Our target is a reelin domain-containing protein from the Otophysi, a group of fishes, and the sequence we have may be just one domain of it: MMPRHGGTEPQPNPAPYTIHPSSTTFQTGNPITVVIKGPDYRGVLLEARSGSDSKAIGTWQTPPSDTKFLACSGNQQGAITHANTNIKNNSTIYTWIPPATAKNVVFMATVAQQRTVFWVHVKSSTLTSGE

The site is a patch of strands and neighboring loops. The target's strands present His20, Thr33, Val35, Lys37 and Ile93, while its loops add residues such as Pro31, Asn90 and Ser91.

The binder is a nanobody, numbered straight along the chain rather than by an antibody convention. We start here: DVQLVESGGGLVHPGGSLRLSCAASGRTSGIIGMGWFRQAPGKDREFVAAILLFISITYYADSVQGRFTISRDNDKNSVYLQMNSLKPEDTAVYYCAAKDRGSRDGTIYYMDYWGRGTQVTVSS

Here is the predicted structure of the unmutated complex.
Amino acid sequence: MMPRHGGTEPQPNPAPYTIHPSSTTFQTGNPITVVIKGPDYRGVLLEARSGSDSKAIGTWQTPPSDTKFLACSGNQQGAITHANTNIKNNSTIYTWIPPATAKNVVFMATVAQQRTVFWVHVKSSTLTSGE
Amino acid sequence: DVQLVESGGGLVHPGGSLRLSCAASGRTSGIIGMGWFRQAPGKDREFVAAILLFISITYYADSVQGRFTISRDNDKNSVYLQMNSLKPEDTAVYYCAAKDRGSRDGTIYYMDYWGRGTQVTVSS
């Protein structure tokens, strides 16, 4: 069931989450570690985007426990999402592999504490290619 | 490879303090986290504390929260464990450990590199 329709709006206040990559620069193929800092959360959708492009880029490595890959923009490893409603937190570590073609990357997430309490468009700072 | 060398262990009375140090050397540019684990005689190795190096988020086992503090040098690949209000139950070999950025396990509690350990004994 259902009362998803009346209670499915994102929270209007600023998200209590921040996204922290391990570096502000990246090189093709060299892993970047990503942590979502904030209160415990149960739902997540995490992806990397290039500049203003709406397409997910790069690939994620093996998802941490309680998460799974989600195919995005034709890429089977293009995003990470929750596999269940178990708690994820600051100790949950995501690993992203930069693609050859990107110059500027922002990590973006939707984060849910519970089904009806969630925030969209949680963003990291911009990462730049270290050519 | 990464090599981790612990120091600062010793014998201390209950209620006392010790400060452990761990120096990392070798291929350290890929290390994203460091921490301390301990193993008492007859028990499994258990988590004590960890720090993510790029954001300074710290983690503590419940049994040491408020008594132990993990920290790092900004310009060195070294971490420290300040242990205050020590109890006989804290007696163990303490191991430094480090997590690689390419680690296949997605929690801070899984570590890729391990030191040889330093003995801490809390005894009257």
């Amino acid at each position: 069931m259902m009362p998803r329709h009346g209670g499915t709006e994102p929270q209007p206040n600023p998200a209590p989450y921040t996204i922290h990559p391990s570096s502000t620069t990246f090189q093709t193929g060299n892993p970047i570690t990503v942590v979502i800092k904030g209160p415990d959360y149960r739902g997540v959708l995490l992806e990397a985007r290039s500049g203003s492009d709406s397409k997910a880029i790069g690939t994620w490595q093996t998802p941490p426990s309680d998460t799974k890959f989600l195919a995005c923009s034709g890429n089977q490893q293009g995003a990470i999402t929750h596999a269940n409603t178990n708690i994820k937190n600051n100790s949950t570590i995501y690993t992203w592999i930069p693609p050859a073609t990107a110059k500027n990357v922002v990590f973006m997430a939707t984060v849910a504490q519970q089904r009806t309490v969630f925030w969209v468009h949680v963003k990291s700072s911009t990462l730049t290619s270290g050519e | 490879d990464v090599q981790l060398v612990e120091s600062g262990g010793g014998l201390v009375h209950p209620g006392g303090s010790l400060r452990l140090s761990c120096a990392a050397s070798g291929r350290t540019s890929g290390i994203i986290g460091m921490g301390w684990f301990r193993q008492a005689p007859g028990k499994d190795r258990e988590f004590v504390a960890a720090i993510l190096l790029f954001i300074s988020i710290t983690y503590y086992a419940d049994s040491v929260q408020g008594r132990f503090t993990i920290s790092r040098d900004n310009d060195k690949n070294s971490v420290y464990l300040q242990m205050n209000s020590l109890k006989p139950e804290d007696t163990a070999v303490y191991y430094c450990a480090a997590k690689d950025r390419g680690s296949r396990d997605g929690t801070i509690y899984y570590m890729d590199y391990w030191g040889r350990g330093t003995q801490v004994t809390v005894s009257s």

Its CDR2 lies against the target from His20 across to Asn90, its CDR3 pairs backbone to backbone with target Ser91 and Ile93, and Ile32 of its CDR1 rests on target Thr33. Nothing here comes from a binding measurement; every structure and outcome is predicted. Each candidate makes one substitution in the incumbent, our best design so far, and is compared with it.

We begin with M111F in CDR3, where the methionine has no lasting contact with the target. The candidate ranks worse, and it cannot be placed reliably on the site. The contacts don't explain this, though the methionine may help support its own loop.

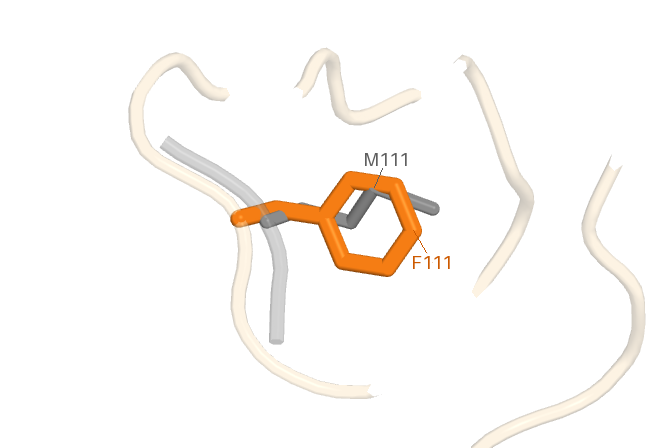
M111F is shown with the old side chain gray and the new one orange; target residues, blue in close-ups, are too distant to appear here. Each close-up shows one of several predicted models, with close polar atoms joined by dashes; the text goes by what most predictions agree on, which may be fewer bonds.

Next is R101T, also in CDR3. The arginine only grazes the target's Asn30, Pro31, Thr33 and Thr95. This substitution is predicted to improve binding, and we carry it forward. The threonine hydrogen-bonds to the backbone of target Pro31 and engages target Thr33 through both backbone and side chain. A short polar residue probably suits these nearby partners better than a long, flexible one.

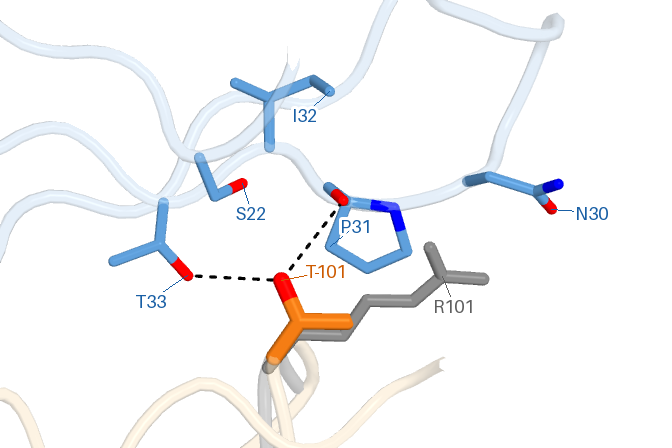
R101T appears beside target Asn30, Pro31 and Thr33.

Over in CDR2, L52W replaces a leucine nestled against target Val35 and Ile93. The calculation strongly disfavors it. No dependable binding arrangement emerges, suggesting that the indole is too large for the space.

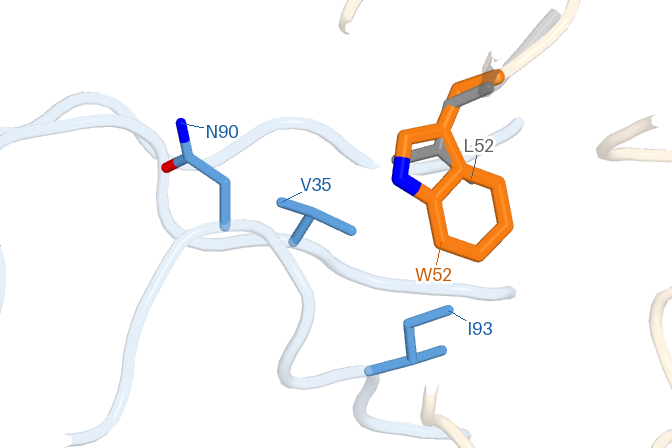
L52W is shown with target Val35, Asn90 and Ile93.

What about Y59L? This CDR2 tyrosine hydrogen-bonds to the backbone of target Asn90 and leans on Asn90 and Ser91. The candidate scores below the incumbent. Leucine keeps only the Ser91 contact, so the likely cost is losing the hydroxyl and ring that engaged Asn90.

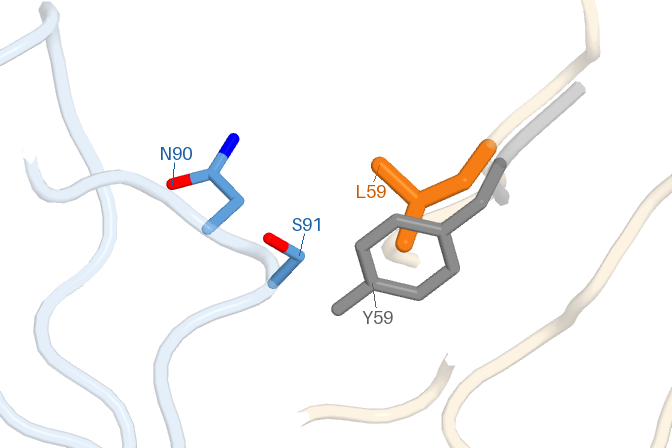
Y59L appears with target Asn90 and Ser91.

Back in CDR3, S103F changes a serine that brushes target Gln61 and Thr95. It is computed to be highly unfavorable, leaving the binder's position uncertain. Light contact need not mean room to grow, and a large aromatic group may disturb this loop's shape.

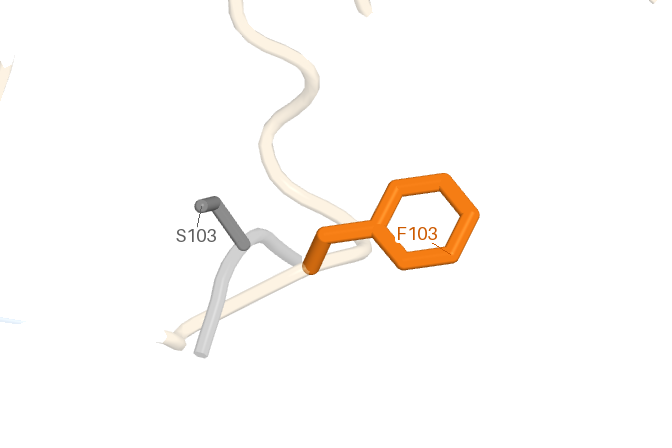
S103F is shown with no target residue near enough to draw.

With L52I, we swap the binder leucine on target Val35 and Ile93 for its isomer. This ranks far worse, and the complex is no longer well defined. Isoleucine is the same size but branches closer to the backbone. Taken with the tryptophan result, that suggests the position needs leucine's particular shape.

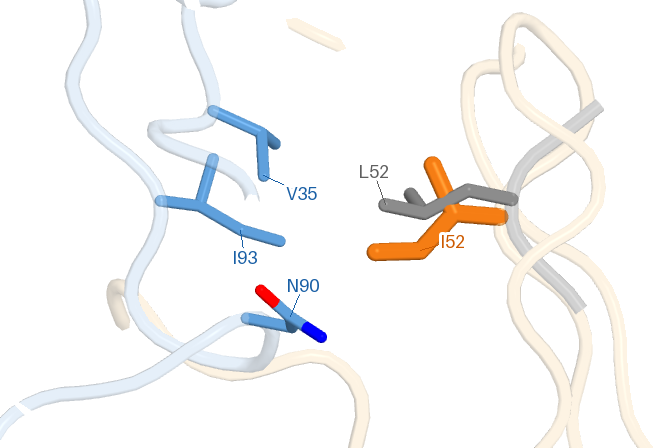
L52I is seen alongside target Val35, Asn90 and Ile93.

G102I adds a side chain to a CDR3 glycine that skims target Pro31 and Gln61. It is predicted to impair binding severely. The binder finds no convincing placement, perhaps because the loop needs glycine's small size or backbone freedom.

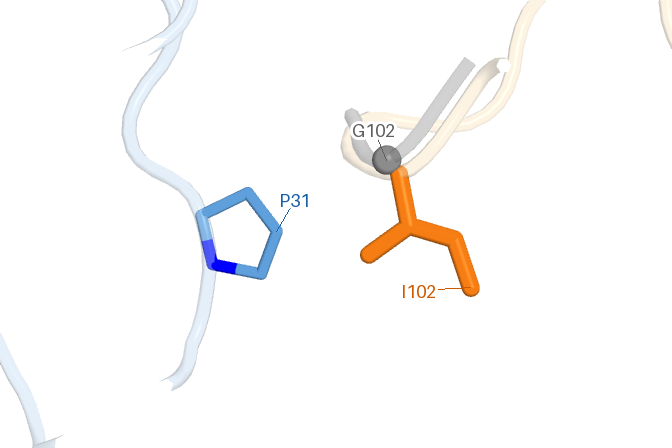
G102I appears next to target Pro31.

Now consider L53W, at a CDR2 leucine with no persistent target contact. The calculation strongly favors it, and it joins R101T in the incumbent. The tryptophan makes no consistent contact either. Elsewhere, binder Ile55 now reaches target Lys37 and binder Tyr109 hydrogen-bonds to target Ser91, while binder Thr101 loses its side-chain bond to target Thr33. Direct contacts don't explain the gain; the ring may act by settling the binder's own loops.

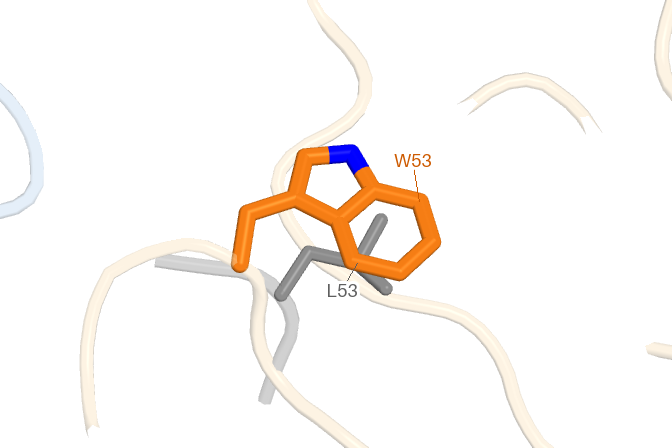
L53W is shown with no target residue within drawing range.

G102E puts an acid at the binder glycine, which now lightly touches target Pro31, Thr33, Gln61 and Thr95. The candidate scores far below the incumbent and has no trustworthy docked position. With both a hydrophobic and a charged replacement faring badly, the likely problem is the loss of glycine itself.

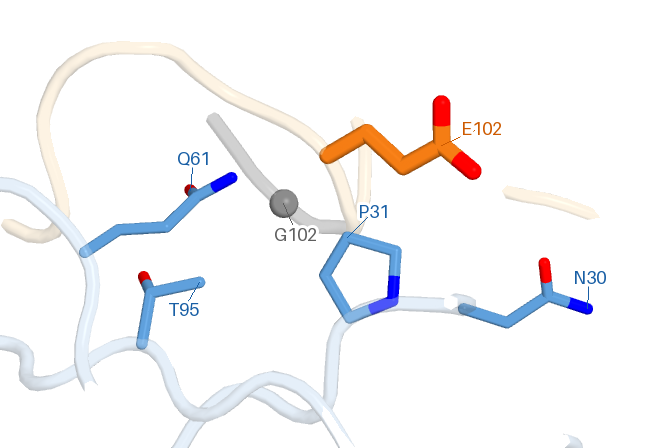
G102E appears among target Asn30, Pro31, Gln61 and Thr95.

I55V trims a CDR2 isoleucine lying against target His20, Val35 and Lys37. The two designs rank about level, so isoleucine stays. Valine keeps His20 and Lys37 but loses Val35, while the backbone of binder Ser56 gains a hydrogen bond to Lys37. These small changes may offset each other.

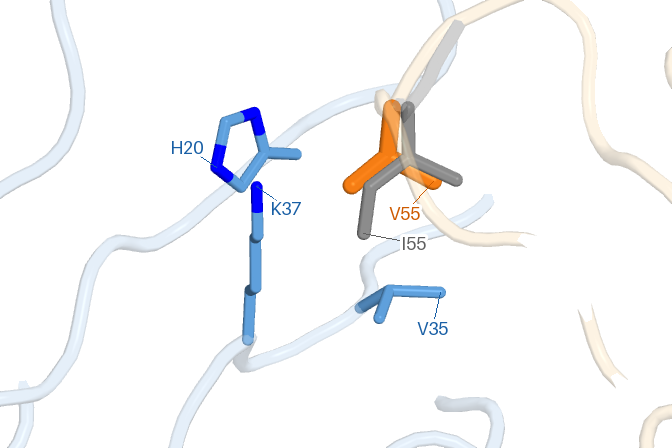
I55V is shown with target His20, Val35 and Lys37.

R104K exchanges one positive residue for another in CDR3, where the arginine has only a glancing contact with target Thr62. Predicted binding is essentially unchanged, and we keep arginine. Lysine touches Thr62 just as faintly, which fits a position at the fringe of the interface.

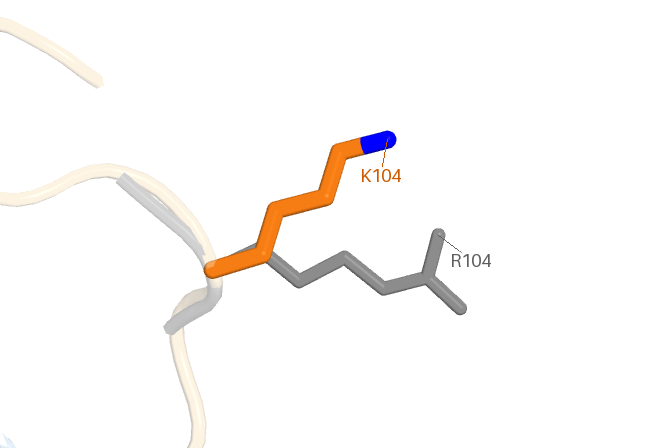
R104K is shown without target residues, none being close enough.

Then comes S56D, at a CDR2 serine that hydrogen-bonds to target Lys37. It is computed to be favorable and becomes part of the incumbent. Aspartate forms a salt bridge with that same lysine, so the benefit plausibly comes from adding charge attraction where a polar contact already exists.

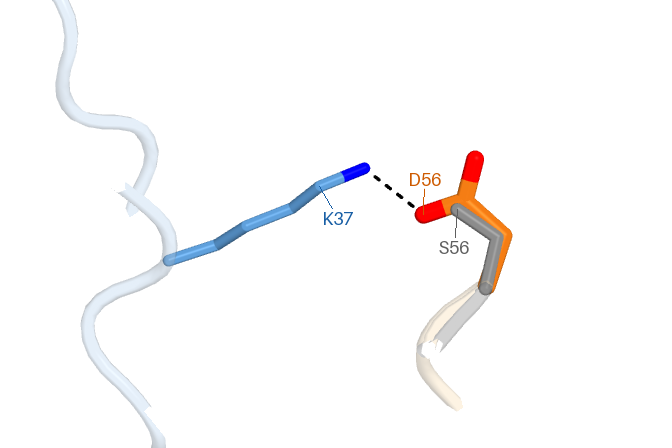
S56D appears beside target Lys37.

Next door, I57E replaces a binder isoleucine resting on target Lys37 and Asn90. This candidate ranks far worse. Yet the glutamate makes a salt bridge with Lys37 and a hydrogen bond to Asn90. Meanwhile, target Ser91 gains packing from binder Tyr59 and loses its hydrogen bond from binder Tyr109. The new polar contacts probably cannot repay the lost hydrophobic packing and the cost of stripping water from a charge, especially beside the binder's Asp56.

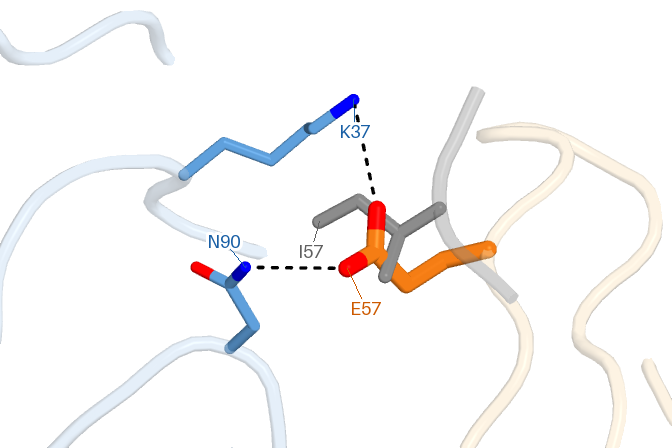
I57E is seen with target Lys37 and Asn90.

I108G removes a CDR3 side chain that covers target Ser91 and Ile93, at a residue whose backbone pairs with that of Ser91. It is heavily disfavored by the calculation, with no clear binding mode left. Glycine could make the same backbone bond in principle, so the side chain probably matters both for packing and for holding that backbone in place.

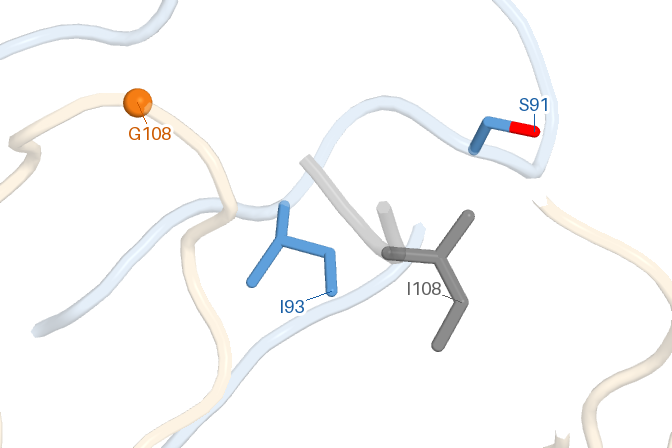
I108G appears with target Ser91 and Ile93.

Y59K takes us back to the binder tyrosine, which in the incumbent lies against target Asn90 and hydrogen-bonds to its backbone. Lysine is predicted to impair binding greatly, and the binder's placement becomes unreliable. Since leucine also falls short, the position seems to need a rigid ring with a well-placed hydroxyl.

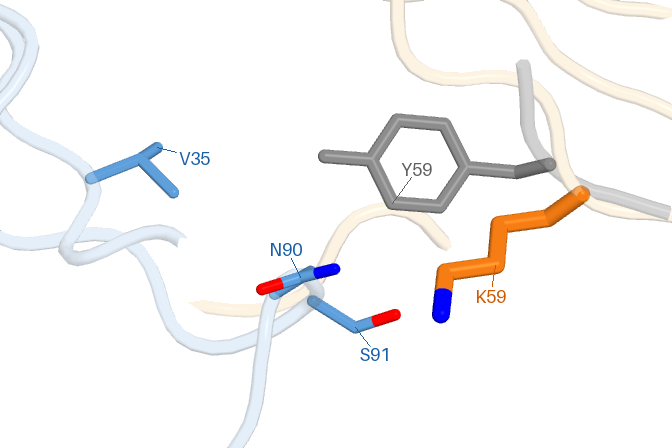
Y59K is shown near target Val35, Asn90 and Ser91.

The best design overall therefore carries R101T, L53W and S56D. It ranks far better than the start, and its interface is predicted with confidence. Here is its sequence: DVQLVESGGGLVHPGGSLRLSCAASGRTSGIIGMGWFRQAPGKDREFVAAILWFIDITYYADSVQGRFTISRDNDKNSVYLQMNSLKPEDTAVYYCAAKDTGSRDGTIYYMDYWGRGTQVTVSS

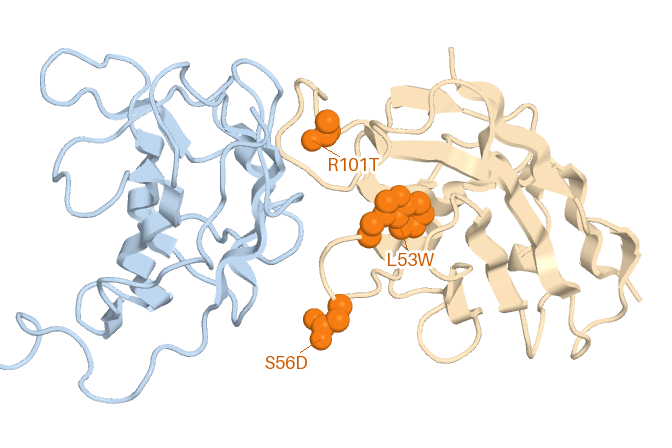
The whole final complex shows the target in pale blue and the binder in pale orange, with the R101T, L53W and S56D side chains as orange spheres.

So what does this target want? The predictions favor a hydrophobic CDR2 face, with binder Phe54 and Ile55 over target His20 and Val35, and binder Ile57 against target Lys37 and Asn90. They prefer leucine at binder position 52, tyrosine at 59 for the target's Asn90, an aspartate at 56 for its Lys37, and tryptophan at 53, apparently as indirect support.

In CDR3, they favor a short hydrogen-bonding residue, Thr101, facing target Pro31 and Thr33; its side-chain bond to Thr33 is present again in the final model. Binder Gly106 and Ile108 pair with the backbone of target Ile93 and Ser91, helped by binder Lys99 and Tyr109, although of that group only Ile108 is tested.

Conservative swaps at binder positions 55 and 104 look tolerable. The predictions argue against reshaping Leu52, replacing Tyr59 or Gly102, stripping Ile108, putting phenylalanine at 103 or 111, and trading the packing of Ile57 for an acid, even one that makes a salt bridge.